Interviewer: The target is the bromodomain of Dictyostelium discoideum bromodomain and WD repeat-containing DDB_G0285837: EKIENLKKEMKEFLENDEITDIYSEPVDLKLYPLYIRFVPHPMDISTIIKRLESSYYRSLDAIYFDAKLIMIDAYVYNKPNTMVAKNSKLVFHRISDILKEA

The starting antibody Fv, numbered sequentially along each chain, is: VH: QITLKESGPTLVKPTQTLTLTCTFSGFEKKKKYIFESWIRQPPGKALEWLASIYSSKSEYYNPSLKSRLTVTKDTSKNQVVLTMTNMDPVDTATYYCARFNFYSIFYWGQGTLVTVSS VL: DIQMTQSPSSLSTSVGDRVTITCRASQDMRFWVAWYQQKPGKAPKLLIYDGEVRMSGVASRFSGSGSGTDFTFTISSLQPEDVATYFCQQRYDEPITFGQGTKLEIK

In silico complex, binder last:
Amino acid sequence: EKIENLKKEMKEFLENDEITDIYSEPVDLKLYPLYIRFVPHPMDISTIIKRLESSYYRSLDAIYFDAKLIMIDAYVYNKPNTMVAKNSKLVFHRISDILKEA
Amino acid sequence: QITLKESGPTLVKPTQTLTLTCTFSGFEKKKKYIFESWIRQPPGKALEWLASIYSSKSEYYNPSLKSRLTVTKDTSKNQVVLTMTNMDPVDTATYYCARFNFYSIFYWGQGTLVTVSS
Amino acid sequence: DIQMTQSPSSLSTSVGDRVTITCRASQDMRFWVAWYQQKPGKAPKLLIYDGEVRMSGVASRFSGSGSGTDFTFTISSLQPEDVATYFCQQRYDEPITFGQGTKLEIK
């Protein structure tokens, strides 16, 4: 089924591609207590995968918006030309490609 | 428990290419937010960031030095290598490798003094 | 590039005194400043990041404050082991840049 293929592709991306490391898990708010002040809607790859596993999503567009949120949050918290912000754009585009093939 | 150690020549002649290797151990899992960086400090002067590498394909360089620098990463050897071409006496400095995460927390190596002289 | 200008360049004071070091950025950086301690012949040690967040294991006498372009690092009661050079670092924009440092000595 297409949802099972998306889960597989997302897990493979998370496990095998180094660009995911920053965005693989939620930001640790104990370490970065000011983060939530700037980013009220945190998102990361593991959360998207958990949502896929629990049938949270009603459409591909909903998945796409969560993936885009990873990039949006990074650009909100960091200046656009920083390596962290640029890396988030690569992550978003890779996830977008995975969704397009589904 | 994370350790970083710089290795390479301590004396280099002007115009030569410097190659430094950072070997790290106690490394965190892939999912940690870790960049490997090279930073130098001329005697008595401010630290200067040279280059960072996030993955084998994501290299970032100080624009003022970009034409002279190459950074590569070999994850199988736990090594990051810096190459700096056309060395000059003004490049005499202690060279540090460092790891920082997404939010500016640094782990530093002990540093290696590189002297550039005839 | 964001310039980080520290003051004073050096400071000599007594054990128990309050020490204040400032760092001024050439442009607004919100609160993205870090403060380091460096003893002679040693690598820098991160004390404070993101303006005011103290690293685990760092004594409570060390603190940071400020936002925008003006940032302050404070030692509330100087101890003998605090003799070092202190410097700020911005991580808001690339290239990441460092202040020139403040050499702290005890009279």

Designer: None of these binders has been made or tested; structures and binding effects alike are predictions.

Interviewer: What does VH p.Tyr33Arg + p.Ser52Val do?

Designer: It is predicted to be harmless but no better, so the parent sequence stays. Arginine keeps tyrosine's hydrogen bonds to the target's Glu25 and Pro26 backbone and adds one at Ile22. Valine loses serine's contact with target Met83.

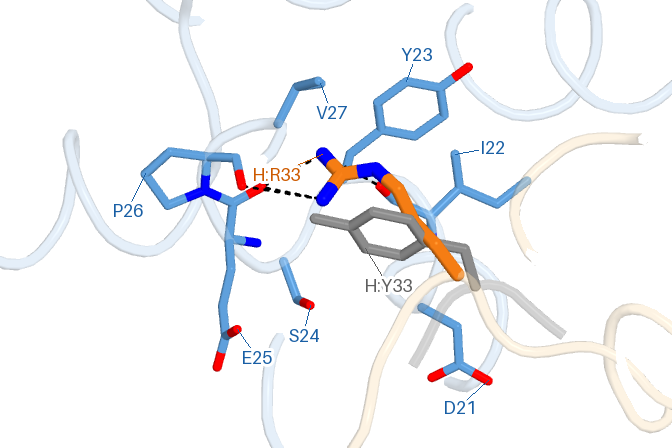
VH p.Tyr33Arg beside target Ile22, Glu25 and Pro26, with the old side chain gray, the new orange and the target blue. In every panel, a dashed line is a polar contact in that particular model; a bond that most other predictions lack is treated as absent in the text.

Interviewer: And VL p.Phe31Ile + p.Tyr92Trp?

Designer: This design scores above the parent sequence and replaces it. Isoleucine keeps target Phe38 but gives up Leu34, while tryptophan covers target Asn78 as well as Lys79. The broader ring may suit that loop, though neither mutation is isolated.

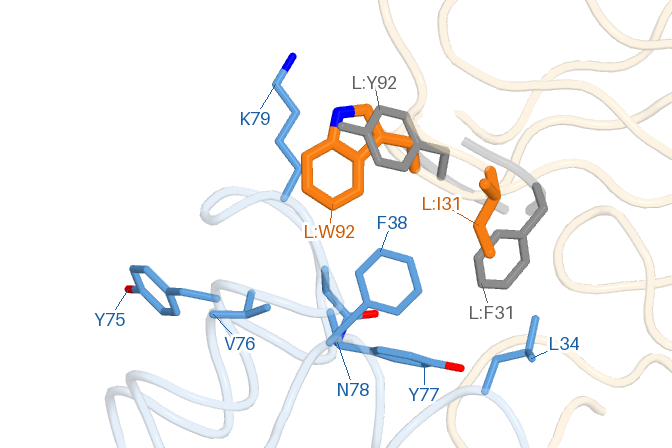
VL p.Phe31Ile + p.Tyr92Trp near target Leu34, Phe38, Asn78 and Lys79.

Interviewer: What about VH p.Asn101Arg + p.Tyr103His + VL p.Glu94Asp?

Designer: That is predicted to be harmful. Arginine and histidine gain packing against target Leu31 and Tyr77, respectively. However, the shorter aspartate loses glutamate's packing and backbone hydrogen bond at target Met83, and VL Arg91 lets go of target Tyr77.

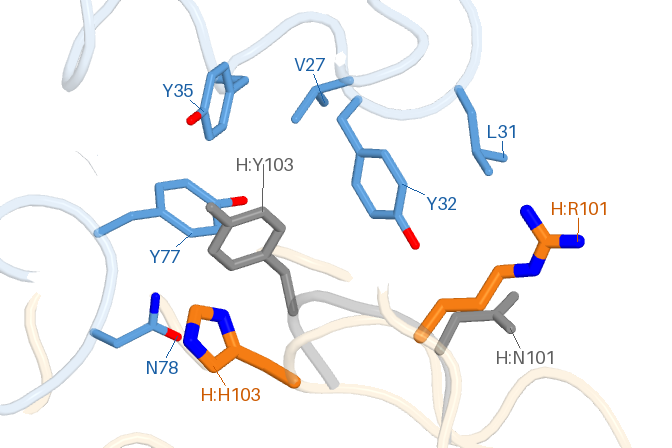
VH p.Asn101Arg + p.Tyr103His near target Leu31, Tyr32 and Tyr77.

Interviewer: How does VH p.Tyr103Pro + VL p.Trp92Pro fare?

Designer: It is predicted to destabilize the complex. The VH proline gains target Val27, Tyr32 and Tyr77, but the VL proline loses tryptophan's hold on target Asn78 and Lys79. Proline also restricts the backbone, which may disturb either loop.

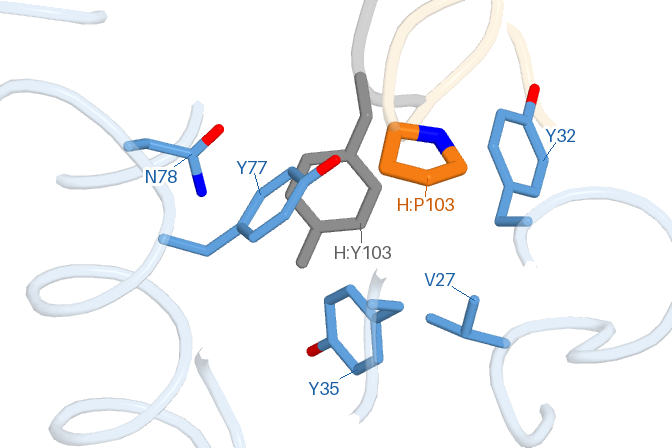
VH p.Tyr103Pro among target Val27, Tyr32 and Tyr77.

Interviewer: And VH p.Tyr33Gly + p.Tyr103Met?

Designer: The pair is predicted to be advantageous and is carried forward. Glycine trades ring packing on target Ile22 for a hydrogen bond from its backbone to target Asp21. Methionine, like the tyrosine before it, only grazes the target. VL Trp92 gains packing on target Tyr77 and a backbone bond with Lys79, so the benefit may be indirect.

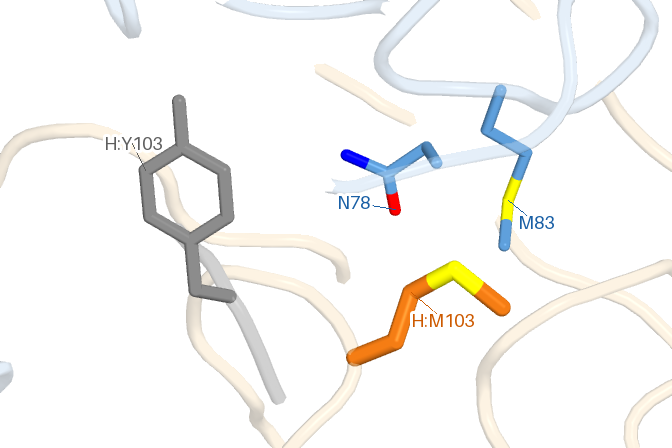
VH p.Tyr103Met near target Asn78 and Met83, with the old binder overlaid on the new pose.

Interviewer: What happens with VL p.Trp32Ala + p.Arg91Gly?

Designer: It scores below the parent sequence. Tryptophan's packing on target Phe38 and Tyr77 disappears, as do arginine's hydrogen bonds to target Asn78 and the Tyr77 backbone. The replacements are probably too small to reach.

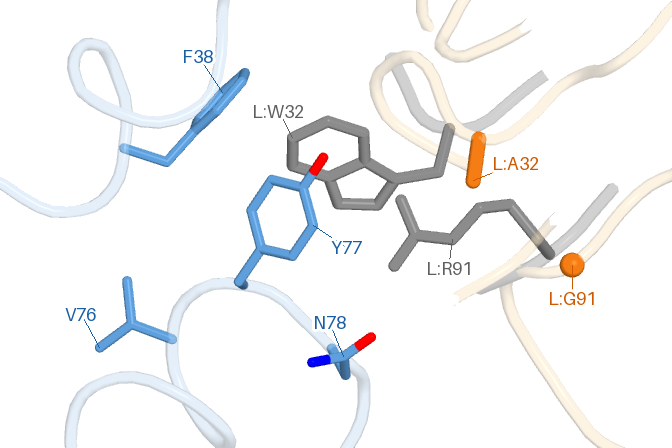
VL p.Trp32Ala + p.Arg91Gly facing target Phe38, Tyr77 and Asn78.

Interviewer: And VH p.Tyr54His + VL p.Arg91Gly + p.Trp92Tyr?

Designer: Together they are predicted to be damaging. Histidine retains target Asp21 but loses Ile19, Ile22 and Asn87. Glycine again removes arginine's hydrogen bonds, and VL Tyr92 lacks tryptophan's contact with target Tyr77. All three lose something, so none can be singled out.

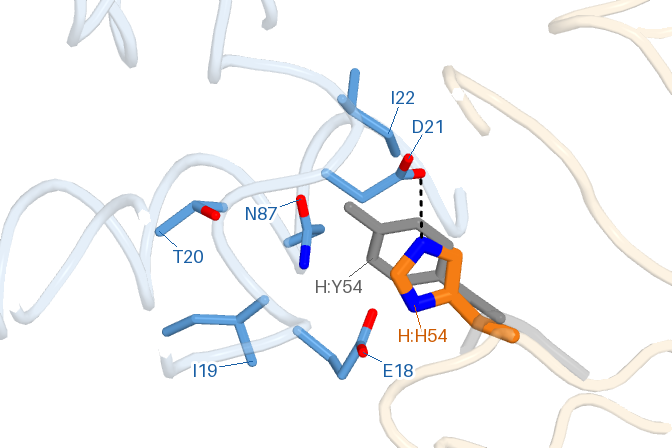
VH p.Tyr54His near target Ile19, Asp21, Ile22 and Asn87.

Interviewer: What of VH p.Phe35Arg + p.Tyr54Phe + VL p.Glu94Asp?

Designer: This design is predicted to stabilize the complex and becomes the parent sequence. Arginine gives up packing on target Ile22, Met83 and Val84. VH Phe54, lacking a hydroxyl, loses hydrogen bonds and lies against target Asp21 and Met83. Here VL Asp94 preserves glutamate's contacts. These changes hardly explain the gain, although VH Phe102 and Met103 newly reach target Tyr35 and Val84, respectively.

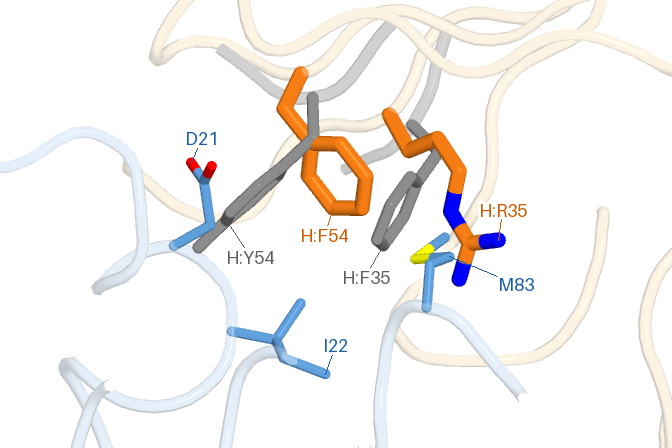
VH p.Phe35Arg + p.Tyr54Phe near target Asp21, Ile22 and Met83, with the old binder overlaid on the new pose.

Interviewer: How about VH p.Lys32Thr + p.Phe102Val?

Designer: It is predicted to be very harmful. Phenylalanine spans target Val27, Tyr32, Tyr35 and Tyr77, whereas valine reaches only Tyr32, probably leaving this aromatic cluster underfilled. Threonine also loses lysine's hydrogen bond to the target's Leu14 backbone.

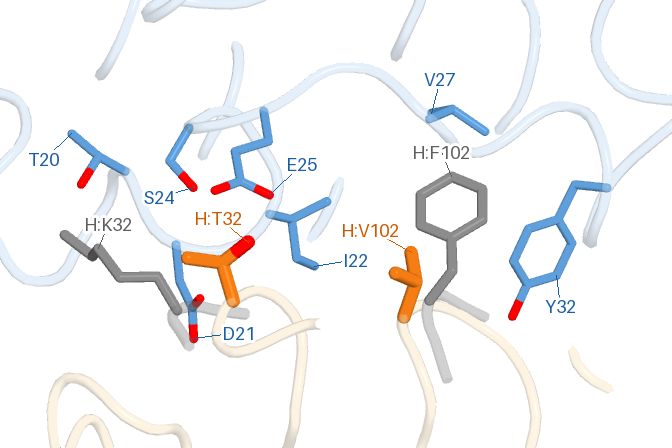
VH p.Lys32Thr + p.Phe102Val near target Ser24, Glu25, Val27 and Tyr32.

Interviewer: And VH p.Phe102Met + VL p.Val53Thr?

Designer: That scores below the parent sequence. Methionine also keeps only target Tyr32, suggesting that a flexible hydrophobic chain cannot replace the flat ring. The more polar threonine retains valine's contact with target Pro33 but loses Leu34.

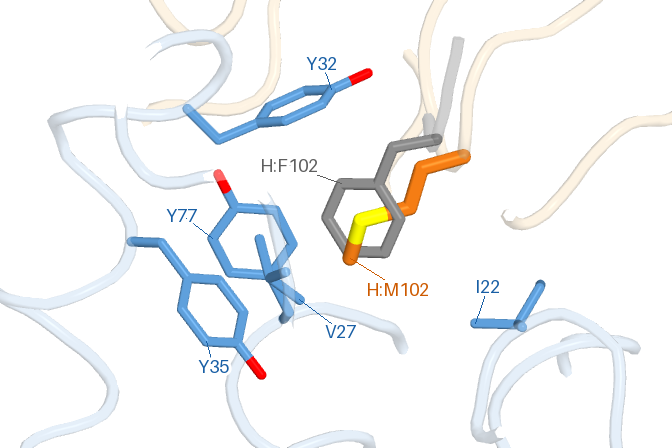
VH p.Phe102Met among target Val27, Tyr32, Tyr35 and Tyr77.

Interviewer: What does VH p.Lys32Gly + VL p.Ile96Val do?

Designer: It is predicted to be tolerated, leaving the parent sequence in place. Glycine loses lysine's contacts with target Leu14 and Ser24, so these appear dispensable. Neither side chain at VL position 96 consistently meets the target.

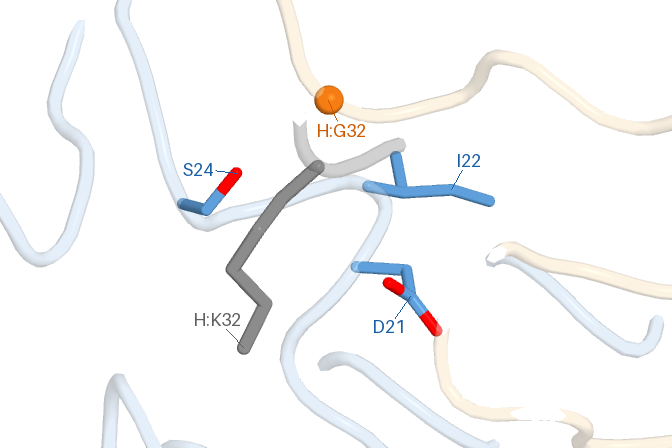
VH p.Lys32Gly near target Asp21, Ile22 and Ser24, with the old binder overlaid on the new pose.

Interviewer: And VH p.Phe102Val + VL p.Arg30Val?

Designer: The combination is predicted to destabilize the complex. VH Val102 loses the aromatic cluster and merely brushes target Ile22. VL Val30 exchanges arginine's hydrogen bond to the target's Val76 backbone for packing on Phe38. The missing ring is again a likely contributor.

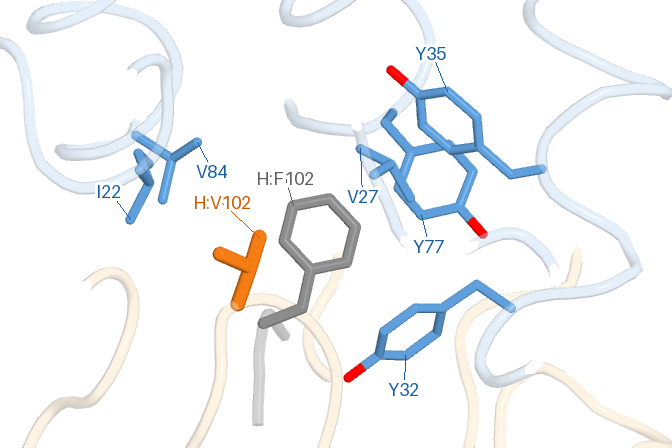
VH p.Phe102Val near target Ile22, Val27, Tyr32, Tyr35 and Tyr77.

Interviewer: What about VH p.Ser104Leu + VL p.Tyr49Phe?

Designer: It scores far below the parent sequence. Leucine presses against target Tyr32, which serine only skims. Phenylalanine keeps target Tyr32 but loses tyrosine's packing and backbone hydrogen bond at Leu31. VL Arg91 also loses its bond to target Asn78. These contacts do not settle which mutation matters more.

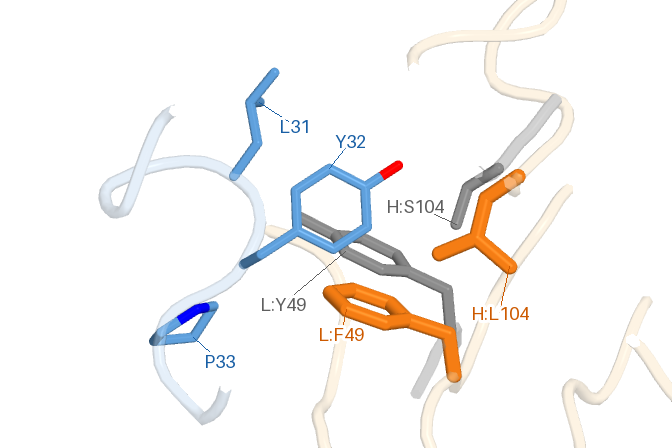
VH p.Ser104Leu + VL p.Tyr49Phe beside target Leu31, Tyr32 and Pro33.

Interviewer: How does VH p.Phe54Arg + p.Phe102Trp fare?

Designer: It is predicted to be severely damaging. Arginine gains salt bridges to target Glu18 and Asp21, while tryptophan gains target Ile22 but loses Tyr35. The cost of stripping water from those charges may cancel their attraction, or the larger ring may displace its neighbors, since VH Met103 loses target Val84.

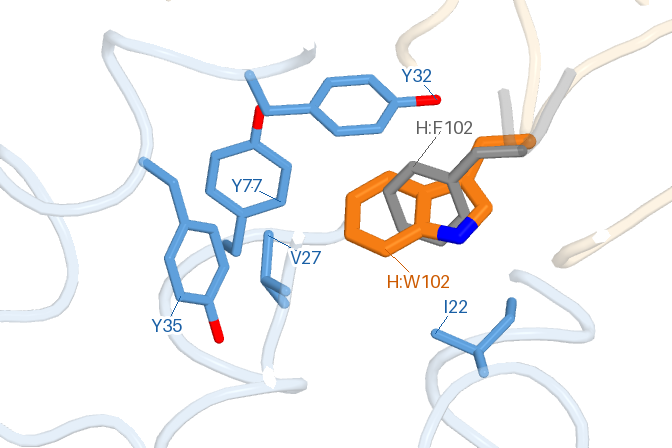
VH p.Phe102Trp near target Ile22, Tyr32, Tyr35 and Tyr77, with the old binder overlaid on the new pose.

Interviewer: And VH p.Ser55Asp + p.Ser58Asp?

Designer: They are predicted to destabilize the complex greatly. VH Asp55 puts a negative charge beside target Glu18, and VH Asp58 loses serine's hydrogen bond to that residue's backbone. Repulsion from this acidic patch is a plausible cause.

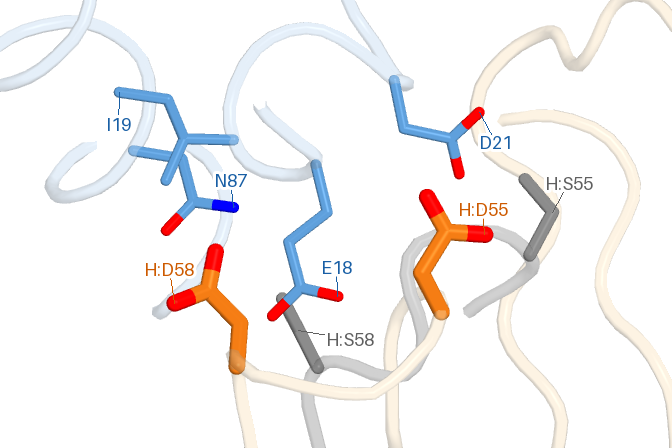
VH p.Ser55Asp + p.Ser58Asp near target Glu18, Ile19, Asp21 and Asn87.

Interviewer: What happens with VL p.Glu52Gln + p.Val53Gly?

Designer: This design is predicted to be harmful. Glutamine rests on target Leu34 as glutamate does, but glycine gives up valine's packing on target Pro33 and Leu34. That small hydrophobic contact probably matters.

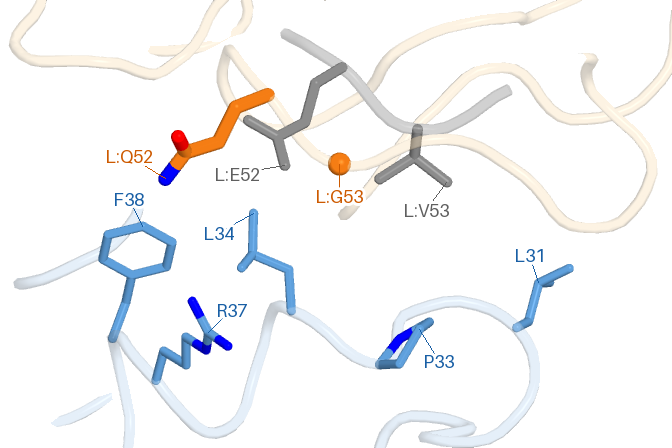
VL p.Glu52Gln + p.Val53Gly beside target Pro33, Leu34 and Arg37.

Interviewer: And VH p.Ser56Ala + p.Tyr60Ile + VL p.Glu52Ile?

Designer: It scores level with the parent sequence, which stays. VH Ile60 keeps target Met83 without tyrosine's hydrogen bond to Asn87, and VL Ile52 still covers target Leu34. Alanine, like serine, scarcely meets target Glu18. Preserving the packing seems sufficient here.

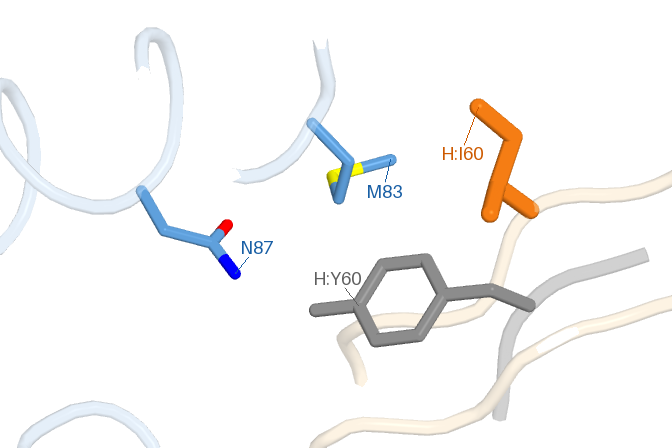
VH p.Tyr60Ile beside target Met83 and Asn87.

Interviewer: What about VL p.Tyr49Leu + p.Glu52Tyr?

Designer: It is predicted to be harmless, with no gain to carry forward. VL Tyr52 only brushes target Leu34. Leucine keeps target Tyr32 and loses Leu31, just as phenylalanine does at that position. This suggests, without proving it, that VH p.Ser104Leu drives the large drop in that earlier pair.

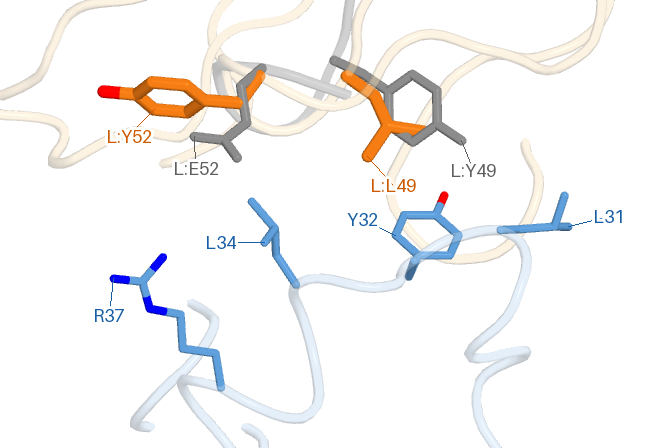
VL p.Tyr49Leu + p.Glu52Tyr near target Leu31, Tyr32, Leu34 and Arg37.

Interviewer: Which design is best overall?

Designer: The one carrying VH p.Tyr33Gly + p.Phe35Arg + p.Tyr54Phe + p.Tyr103Met + VL p.Phe31Ile + p.Tyr92Trp + p.Glu94Asp. It scores far above the start, and its interface is confidently predicted.

Its sequence is: VH: QITLKESGPTLVKPTQTLTLTCTFSGFEKKKKGIRESWIRQPPGKALEWLASIFSSKSEYYNPSLKSRLTVTKDTSKNQVVLTMTNMDPVDTATYYCARFNFMSIFYWGQGTLVTVSS VL: DIQMTQSPSSLSTSVGDRVTITCRASQDMRIWVAWYQQKPGKAPKLLIYDGEVRMSGVASRFSGSGSGTDFTFTISSLQPEDVATYFCQQRWDDPITFGQGTKLEIK

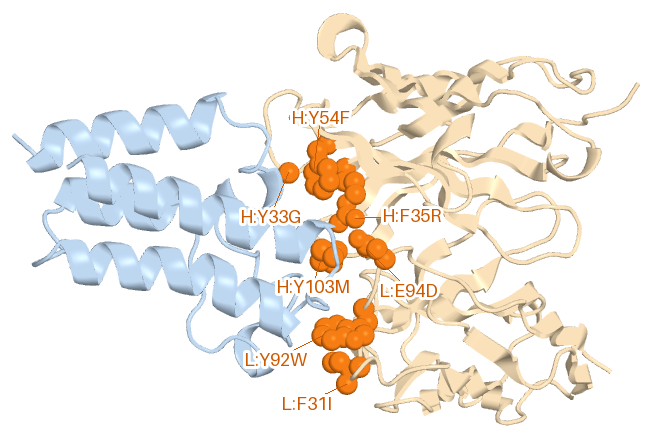
The whole final complex, with the target pale blue, the binder pale orange and side chains that differ from the start as orange spheres.

Interviewer: What does this target want from a binder?

Designer: The predictions favor close packing around target Tyr32, Tyr35 and Tyr77, though grouped mutations make each preference an inference. Phenylalanine appears to fit VH position 102 best, since designs with valine, methionine or tryptophan all score lower. Beside it, VH Met103 meets target Tyr77 and Val84.

They also favor large side chains along target Tyr77 to Lys79: VL Trp32 and Trp92 for packing, VL Arg91 for hydrogen bonds and VL Asp93 for a salt bridge. Hydrophobic contacts complete the site, with VL Val53 on target Pro33 and Leu34, and VH Phe54 on target Met83.

VH positions 32, 56 and 60 and VL positions 49, 52 and 96 accept some substitutions. The predictions disfavor acidic residues near target Glu18, shrinking the central side chains, paired prolines in the CDR3 loops and, probably, extra bulk at VH position 104.